# Mutating a nanobody against a Desulfuromonadaceae aldehyde-activating protein

Target, the aldehyde-activating protein: MSETITGSCLCSSVQYTINEEIKSIVNCHCNTCKKITGGAFETIAVIEEKNLEITAGENVLTTYQISENAKKHFCGTCGTPIFNLLSKYPGRCMVQVGSFDQPSLVTPAVNIFCESMLPWVKGIAELKCFEQLPTK

Starting nanobody (VHH): EVQLVESGGGVVQPGGSLRLSCVASRIIVRYKSMAWYRQTPGNQRDWLATITNRGRTNYADSVKGRFTVSRDNAKNTVYLQMNSLRPEDTALYYCRDIIEDYWGQGTLVTVSS

Computed backbone of the complex, before any changes:
């Protein structure tokens, strides 16, 4: 197990490594996760905090207190979400897969909070797909 | 409650040395990425040094070569060794658990003749 997952924010100021084999990748469809990311759902890797190493950007890594039980951590320069902490899951970090340097190395295994899944999410793979920007 | 308690601040002459301590409770520093910051009045806290949960150290350019971060896992304590102190190092010094974003209360360092 020598392979290390690396990640960074859009501006590369915040950089990190994950030093564990990631066993839990989920899509979370709750309304809070949509607001955290600004996307249709949140894709996270659930890892042990001790295995998340911030390798650069400590000074710009910024916290927003979502509630007394949840914190959002993001790059204060470019806004990229990096990870969340939940008091219900002490010692675990929910790391944003979209911030991985190679997010294609992982595959989500489950969807959670499907009661709030946007109805069109199930059909997005069936939409017309352009390789780049759409053409007429 | 997690507590981080800094100590070791004081008055020192330019060129002198101090060692700051950050004693932690309710977290185990062995498994944490810990950092030192400082703050002058009217300014934001400036990052100085990090010791990561894997033991890697990083330093801000302003203190590289003069400051050393370390930890003693048996005492659950993080240290900042400060050498070749200058008047501009005068500040309130804080330790931080980077990921959980816990902060100590700070210890005052004054560098003056």
């Amino acid at each position: 197990m020598s392979e290390t997952i690396t990640g960074s924010c859009l501006c590369s100021s915040v950089q990190y490594t994950i030093n564990e084999e990631i066993k839990s990748i989920v899509n979370c469809h709750c309304n809070t996760c949509k607001k955290i990311t600004g996307g249709a759902f949140e894709t996270i890797a659930v890892i042990e905090e001790k295995n998340l190493e911030i390798t650069a950007g400590e000074n710009v890594l910024t916290t927003y207190q979502i509630s007394e039980n949840a914190k959002k951590h993001f790059c204060g320069t470019c806004g990229t979400p990096i990870f969340n902490l939940l008091s219900k899951y002490p010692g675990r970090c929910m790391v944003q897969v979209g911030s991985f340097d190679q997010p294609s190395l992982v595959t989500p295994a489950v969807n959670i909070f499907c009661e709030s899944m946007l109805p069109w999410v199930k059909g997005i793979a069936e939409l017309k797909c352009f390789e780049q920007l759409p053409t007429k | 409650e997690v507590q981080l308690v800094e100590s070791g601040g004081g008055v020192v002459q330019p060129g002198g040395s101090l060692r700051l301590s950050c004693v932690a409770s309710r977290i185990i520093v062995r498994y944490k990425s810990m950092a030192w910051y400082r703050q002058t009045p009217g300014n934001q806290r400036d990052w100085l040094a990090t010791i990561t949960n894997r033991g890697r150290t990083n330093y801000a350019d302003s203190v590289k070569g003069r400051f050393t971060v370390s930890r003693d896992n048996a005492k659950n304590t993080v240290y900042l060794q400060m050498n070749s102190l200058r008047p501009e190092d005068t500040a309130l010094y804080y330790c931080r658990d980077i990921i959980e974003d816990y902060w100590g209360q700070g210890t005052l360092v004054t560098v003056s003749s």

The site on the target spans helical residues Glu49 to Asn51, a strand from Leu52 to Thr55, and loop residues Asn19, Glu58 and Asn59. Further strand residues, Leu61, Thr63, Lys71, His73, Phe83 and Leu85, complete it. Numbering runs sequentially along each chain and follows no antibody scheme. All structures and binding effects here are predictions from computer-modelled interfaces, not measurements.

## I98R/I99R

Against the target, the I98R/I99R form is predicted to perform far worse than the starting design. In the binder's CDR3, Ile98 originally rests on target Glu58, and Ile99 lies against target Glu49, Leu52, Phe83 and Leu85. The mutant cannot be placed reliably. Burying a charge in that largely hydrophobic patch is a likely cause, though the two arginines cannot be judged separately.

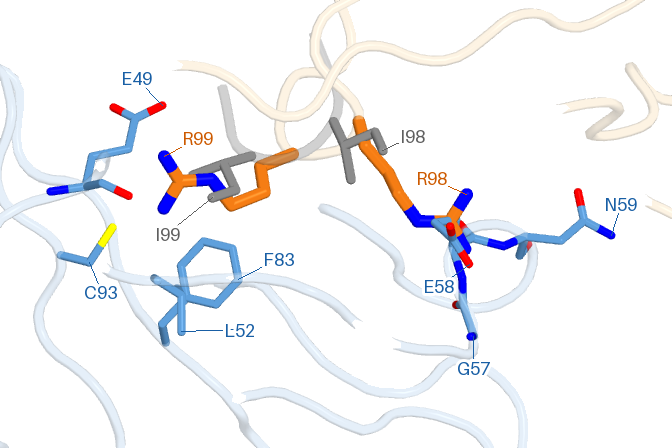
I98R/I99R laid onto the earlier pose, with old side chains in gray, new ones in orange, and target residues including Glu49, Leu52, Glu58 and Phe83 in blue. Throughout, dashed lines are the polar contacts of just the one model drawn; some don't hold up in repeat predictions, and the text doesn't count them.

## K32H/N53E

Following K32H/N53E, the modelled complex is far less stable. Beforehand, binder Lys32 in CDR1 forms a salt bridge with target Glu49, and Asn53 in CDR2 hydrogen-bonds to the target backbone at Lys50 and Leu52. No dependable binding mode emerges for the mutant. Removing a positive charge and adding a negative one probably suits this acidic surface poorly.

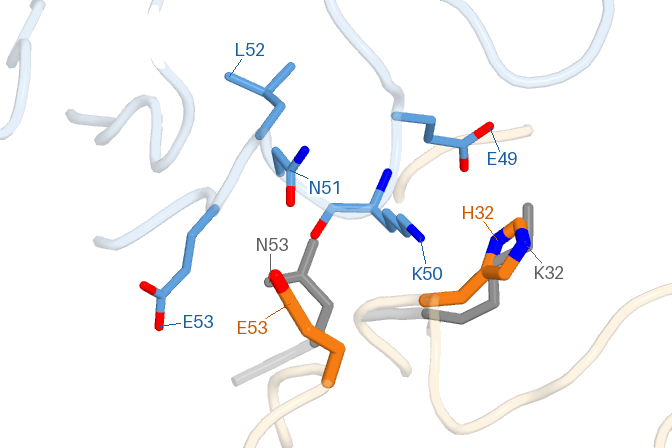
K32H/N53E laid onto the earlier pose, beside target residues Glu49 to Glu53.

## Y31L/S33N

With Y31L/S33N on the binder, predicted affinity falls below that of the starting design. In CDR1, Tyr31 leans on target Lys50, whereas Leu31 finds no lasting partner. Binder Asn33 gains a hydrogen bond to the backbone of target Leu52, but binder Asn53 loses its own bond there.

Elsewhere, binder Arg54 trades packing on target Glu53 for a hydrogen bond to target Asn19, and binder Ile98 and Ile99 reach target Ile54. The gains apparently fail to cover the losses.

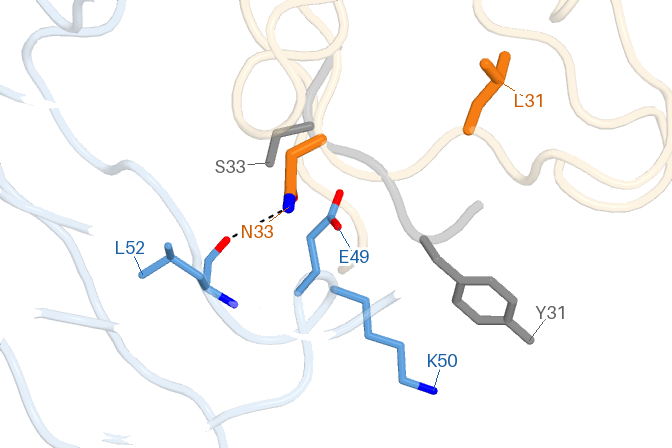
Y31L/S33N with target Glu49, Lys50 and Leu52.

## R54K/D101S

The sequence containing R54K/D101S is predicted to bind more loosely. In CDR2, Arg54 touches target Asn19 and Glu53, while Lys54 keeps only Glu53. In CDR3, Ser101 preserves the hydrogen bond and packing that Asp101 makes with target Thr63. The cost could lie in the missing guanidinium group, the missing carboxylate, or both.

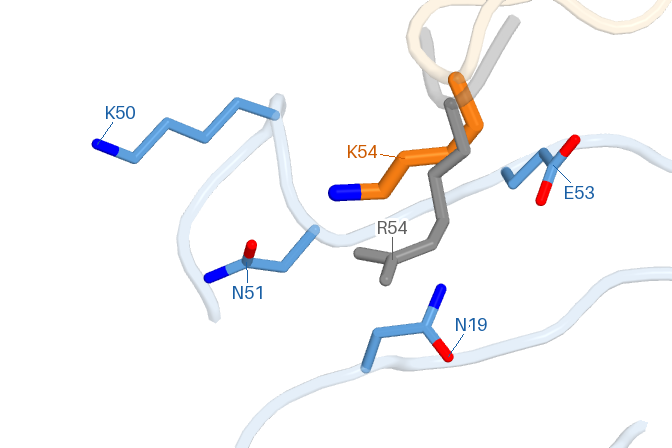
R54K with target Asn19, Lys50, Asn51 and Glu53.

## I98Y

The I98Y form is expected to perform far worse than the starting design, which remains the best design so far. Binder Ile98 sits against target Glu58, and with tyrosine there the model settles on no trustworthy arrangement. A plausible reading is that this CDR3 position lacks room for a much longer side chain.

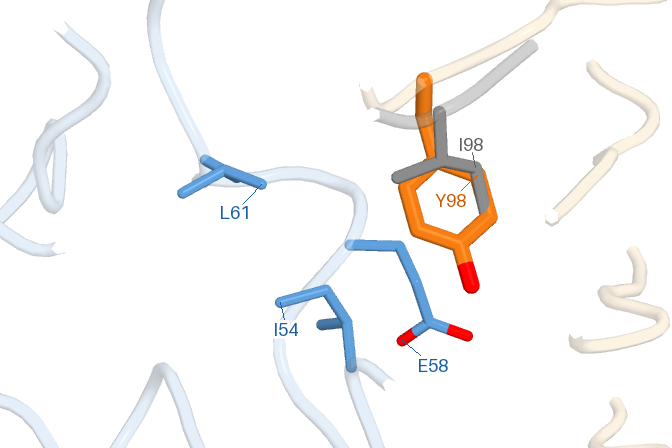
I98Y with target Ile54, Glu58 and Leu61.

## N53H/E100Q

After N53H/E100Q, the complex is predicted to be more stable, and both mutations are carried forward. Binder Glu100 in CDR3 has a salt bridge to target Lys71 but also presses against the like charge of target Glu49. Neutral Gln100 gives up the bridge, hydrogen-bonds to Glu49, and retains the packing there and the backbone bond to Lys71.

Binder His53 keeps the bond to the backbone of target Lys50 and adds packing on it, while losing the bond to target Leu52. Binder Trp47 gains a backbone hydrogen bond with target Asn59, binder Ile99 reaches target Ile54, and binder Thr50 stops packing against target Glu58. Relief of charge repulsion is an attractive explanation, but neither mutation is tested alone.

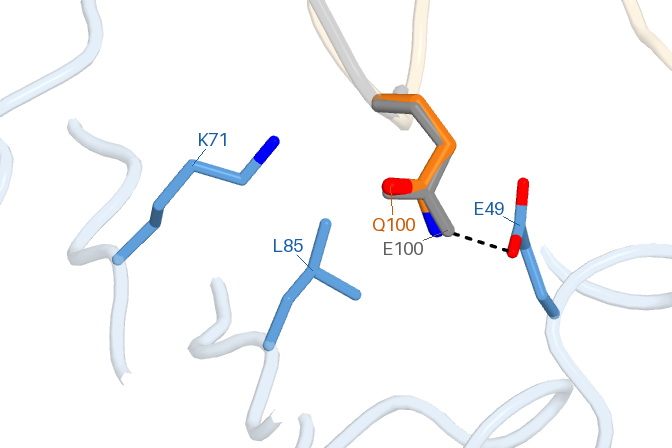
E100Q with target Glu49, Lys71 and Leu85.

## H53N/Q100G

With H53N/Q100G, computed affinity drops sharply relative to the best design so far. Binder Asn53 recovers its original bonds to the target backbone at Lys50 and Leu52. Binder Gly100 holds the backbone bond to target Lys71 but loses all contact with target Glu49. Hydrogen bonds from binder Trp47 to target Asn59 and from binder Arg96 to target Leu61 also disappear. Since position 53 merely reverts, the missing side chain at 100 is the stronger suspect.

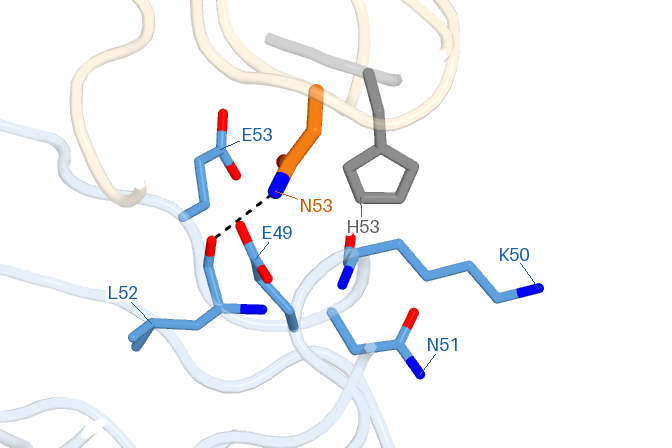
H53N with target residues Glu49 to Glu53.

## Q100V

The sequence containing Q100V is predicted to bind much more loosely. Binder Val100 keeps the backbone bond to target Lys71 and touches target Leu85, but it gives up both the hydrogen bond and the packing with target Glu49. Binder Trp47 again loses its bond to target Asn59. This single mutation suggests that position 100 needs a polar side chain long enough to reach Glu49.

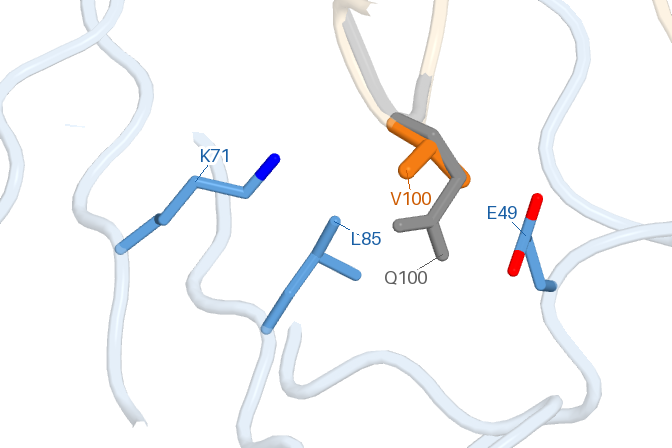
Q100V with target Glu49, Lys71 and Leu85.

## D101T

Against the target, the D101T form performs far worse in the prediction than the best design so far. Binder Asp101 hydrogen-bonds to and rests against target Thr63, and the mutant yields no convincing placement. Threonine removes the charge and branches close to the backbone, either of which might disturb CDR3. The contacts do not settle the cause.

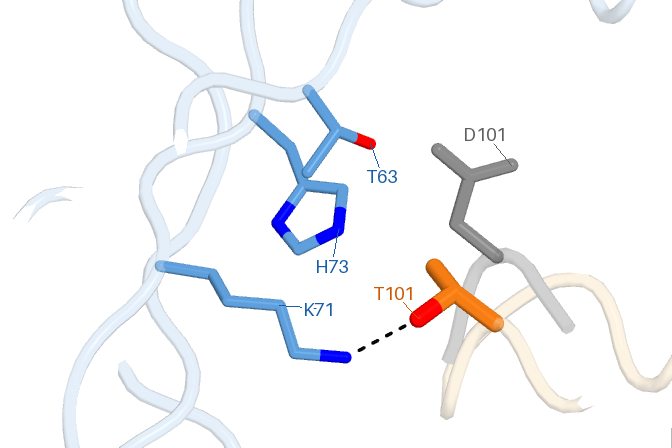
D101T with target Thr63, Lys71 and His73.

## H53S

Following H53S, the modelled complex is about equally stable, and His53 stays. Binder Ser53 reproduces both the packing on target Lys50 and the hydrogen bond to its backbone. The imidazole ring therefore seems dispensable when a small polar group can do the same job.

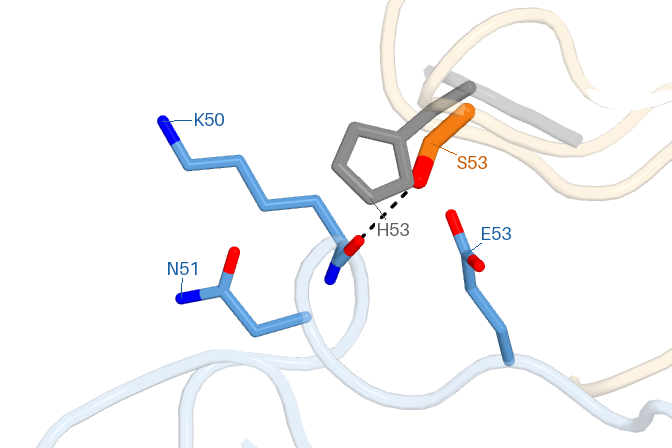
H53S with target Lys50, Asn51 and Glu53.

## R96V/I99R

With R96V/I99R on the binder, predicted affinity decreases greatly. In CDR3, Arg96 hydrogen-bonds to the target backbone at Glu58 and Leu61, while Ile99 nestles among target Glu49, Leu52, Ile54, Phe83 and Leu85. The mutant's position on the target is uncertain. A valine side chain cannot donate those bonds, and arginine is a poor match for a nonpolar patch. Both mutants containing I99R fare badly, although each carries a second change.

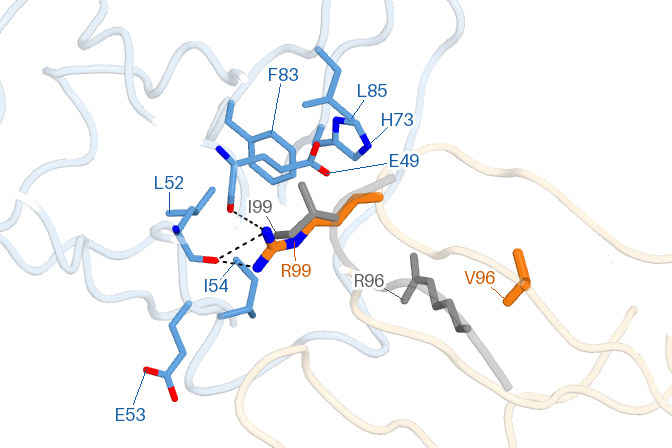
R96V/I99R with target residues including Leu52, Ile54, Phe83 and Leu85.

## T52S/R54H

The sequence containing T52S/R54H is expected to bind more loosely. In CDR2, Ser52 still lies against target Glu53, as Thr52 does, but His54 only grazes target Asn19 and Glu53, which Arg54 packs against. The shorter reach at 54 or the lost methyl group at 52 may weaken the fit.

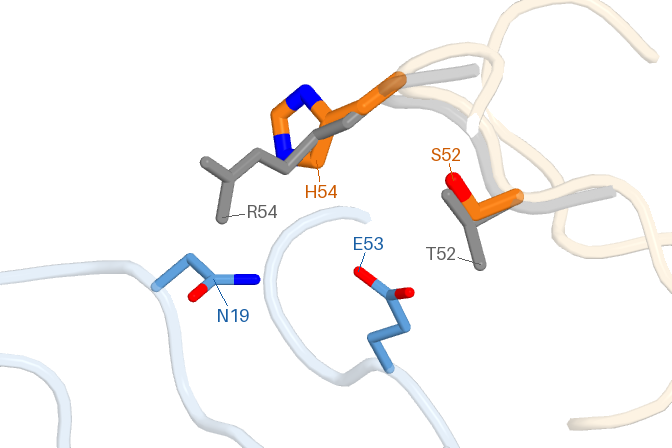
T52S/R54H with target Asn19 and Glu53.

## K32R

The K32R form is predicted to perform worse than the best design so far. Binder Lys32 and Arg32 both form a salt bridge with target Glu49, so the contacts do not explain the decline. Keeping the charge is apparently not enough at this CDR1 position.

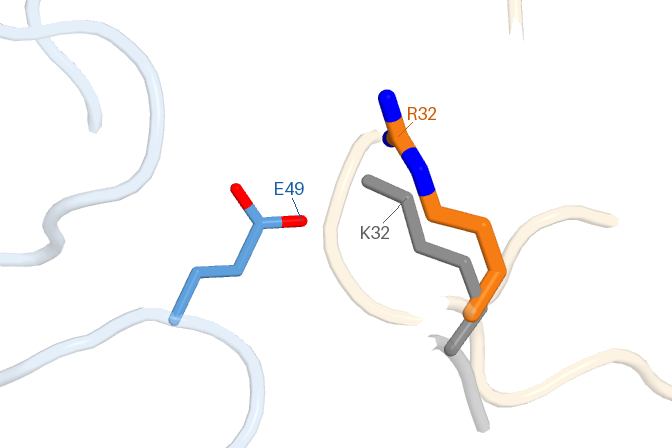
K32R with target Glu49.

## Y31H

After Y31H, the computed complex is about as stable as before, and Tyr31 is retained. Binder Tyr31 packs against target Lys50, whereas His31 only brushes it. Close packing here seems to contribute little, at least while the position holds an aromatic ring.

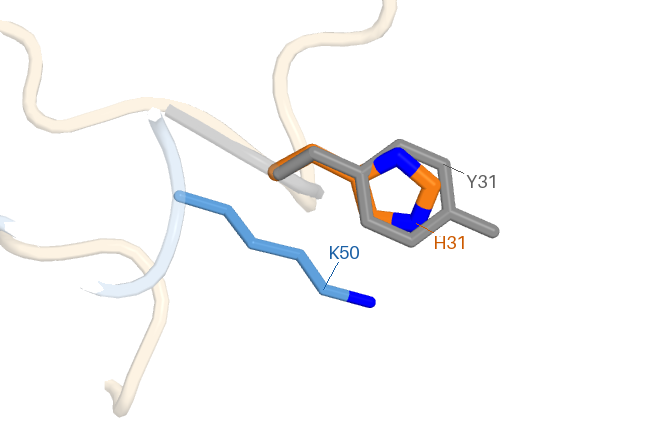
Y31H with target Lys50.

## T52V

With T52V on the binder, predicted affinity rises above that of the best design so far, and the mutation is kept. Binder Val52 rests on target Glu53 just as Thr52 does, while binder Arg54 loses its contact with target Asn19. No new contact accounts for the gain.

By this stage Thr52 no longer shows the hydrogen bond to Glu53 that it makes in the starting design. Replacing its hydroxyl with a methyl may therefore lower the cost of shedding water while preserving the shape.

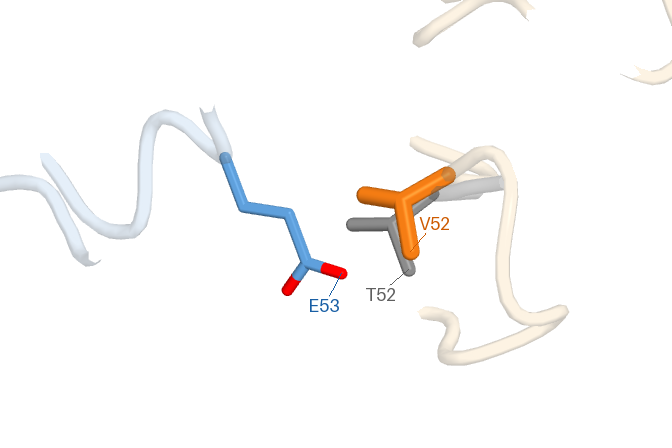
T52V with target Glu53.

## The resulting design

The best design overall carries T52V/N53H/E100Q. It is predicted to bind better than the starting nanobody, and its interface is modelled with confidence.

Final sequence: EVQLVESGGGVVQPGGSLRLSCVASRIIVRYKSMAWYRQTPGNQRDWLATIVHRGRTNYADSVKGRFTVSRDNAKNTVYLQMNSLRPEDTALYYCRDIIQDYWGQGTLVTVSS

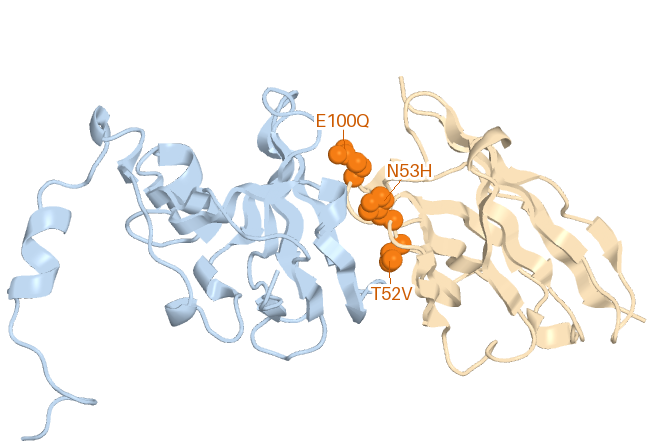
The whole final complex, with the target in pale blue, the binder in pale orange, and the side chains changed by T52V/N53H/E100Q as orange spheres.

## What this target wants from a binder

The predictions favor a CDR3 that sets a hydrophobic side chain, Ile99, against target Leu52, Ile54, Phe83 and Leu85, with polar contacts around it. Binder position 100 does best with a long, neutral amide, which in the final model hydrogen-bonds to both target Glu49 and Lys71. Binder Asp101 is worth keeping against target Thr63, as is Ile98. So, probably, is binder Arg96, which bonds to the target backbone at Glu58 and Leu61.

Outside CDR3, the favored binder meets the target's acidic residues with Lys32 at Glu49, Arg56 and nonpolar Val52 at Glu53, and Tyr37, Trp47 and Thr50 around Glu58. Of these, only positions 32 and 52 are tested by mutation. There is some freedom beside target Lys50, where binder position 53 accepts histidine or serine and position 31 accepts tyrosine or histidine.

Single mutants argue against tyrosine at binder position 98, valine at 100, threonine at 101 and arginine at 32. Paired mutants add less certain warnings against arginine in the hydrophobic patch, glycine at 100, replacing Arg54, and extra negative charge near target Glu49 and Glu53.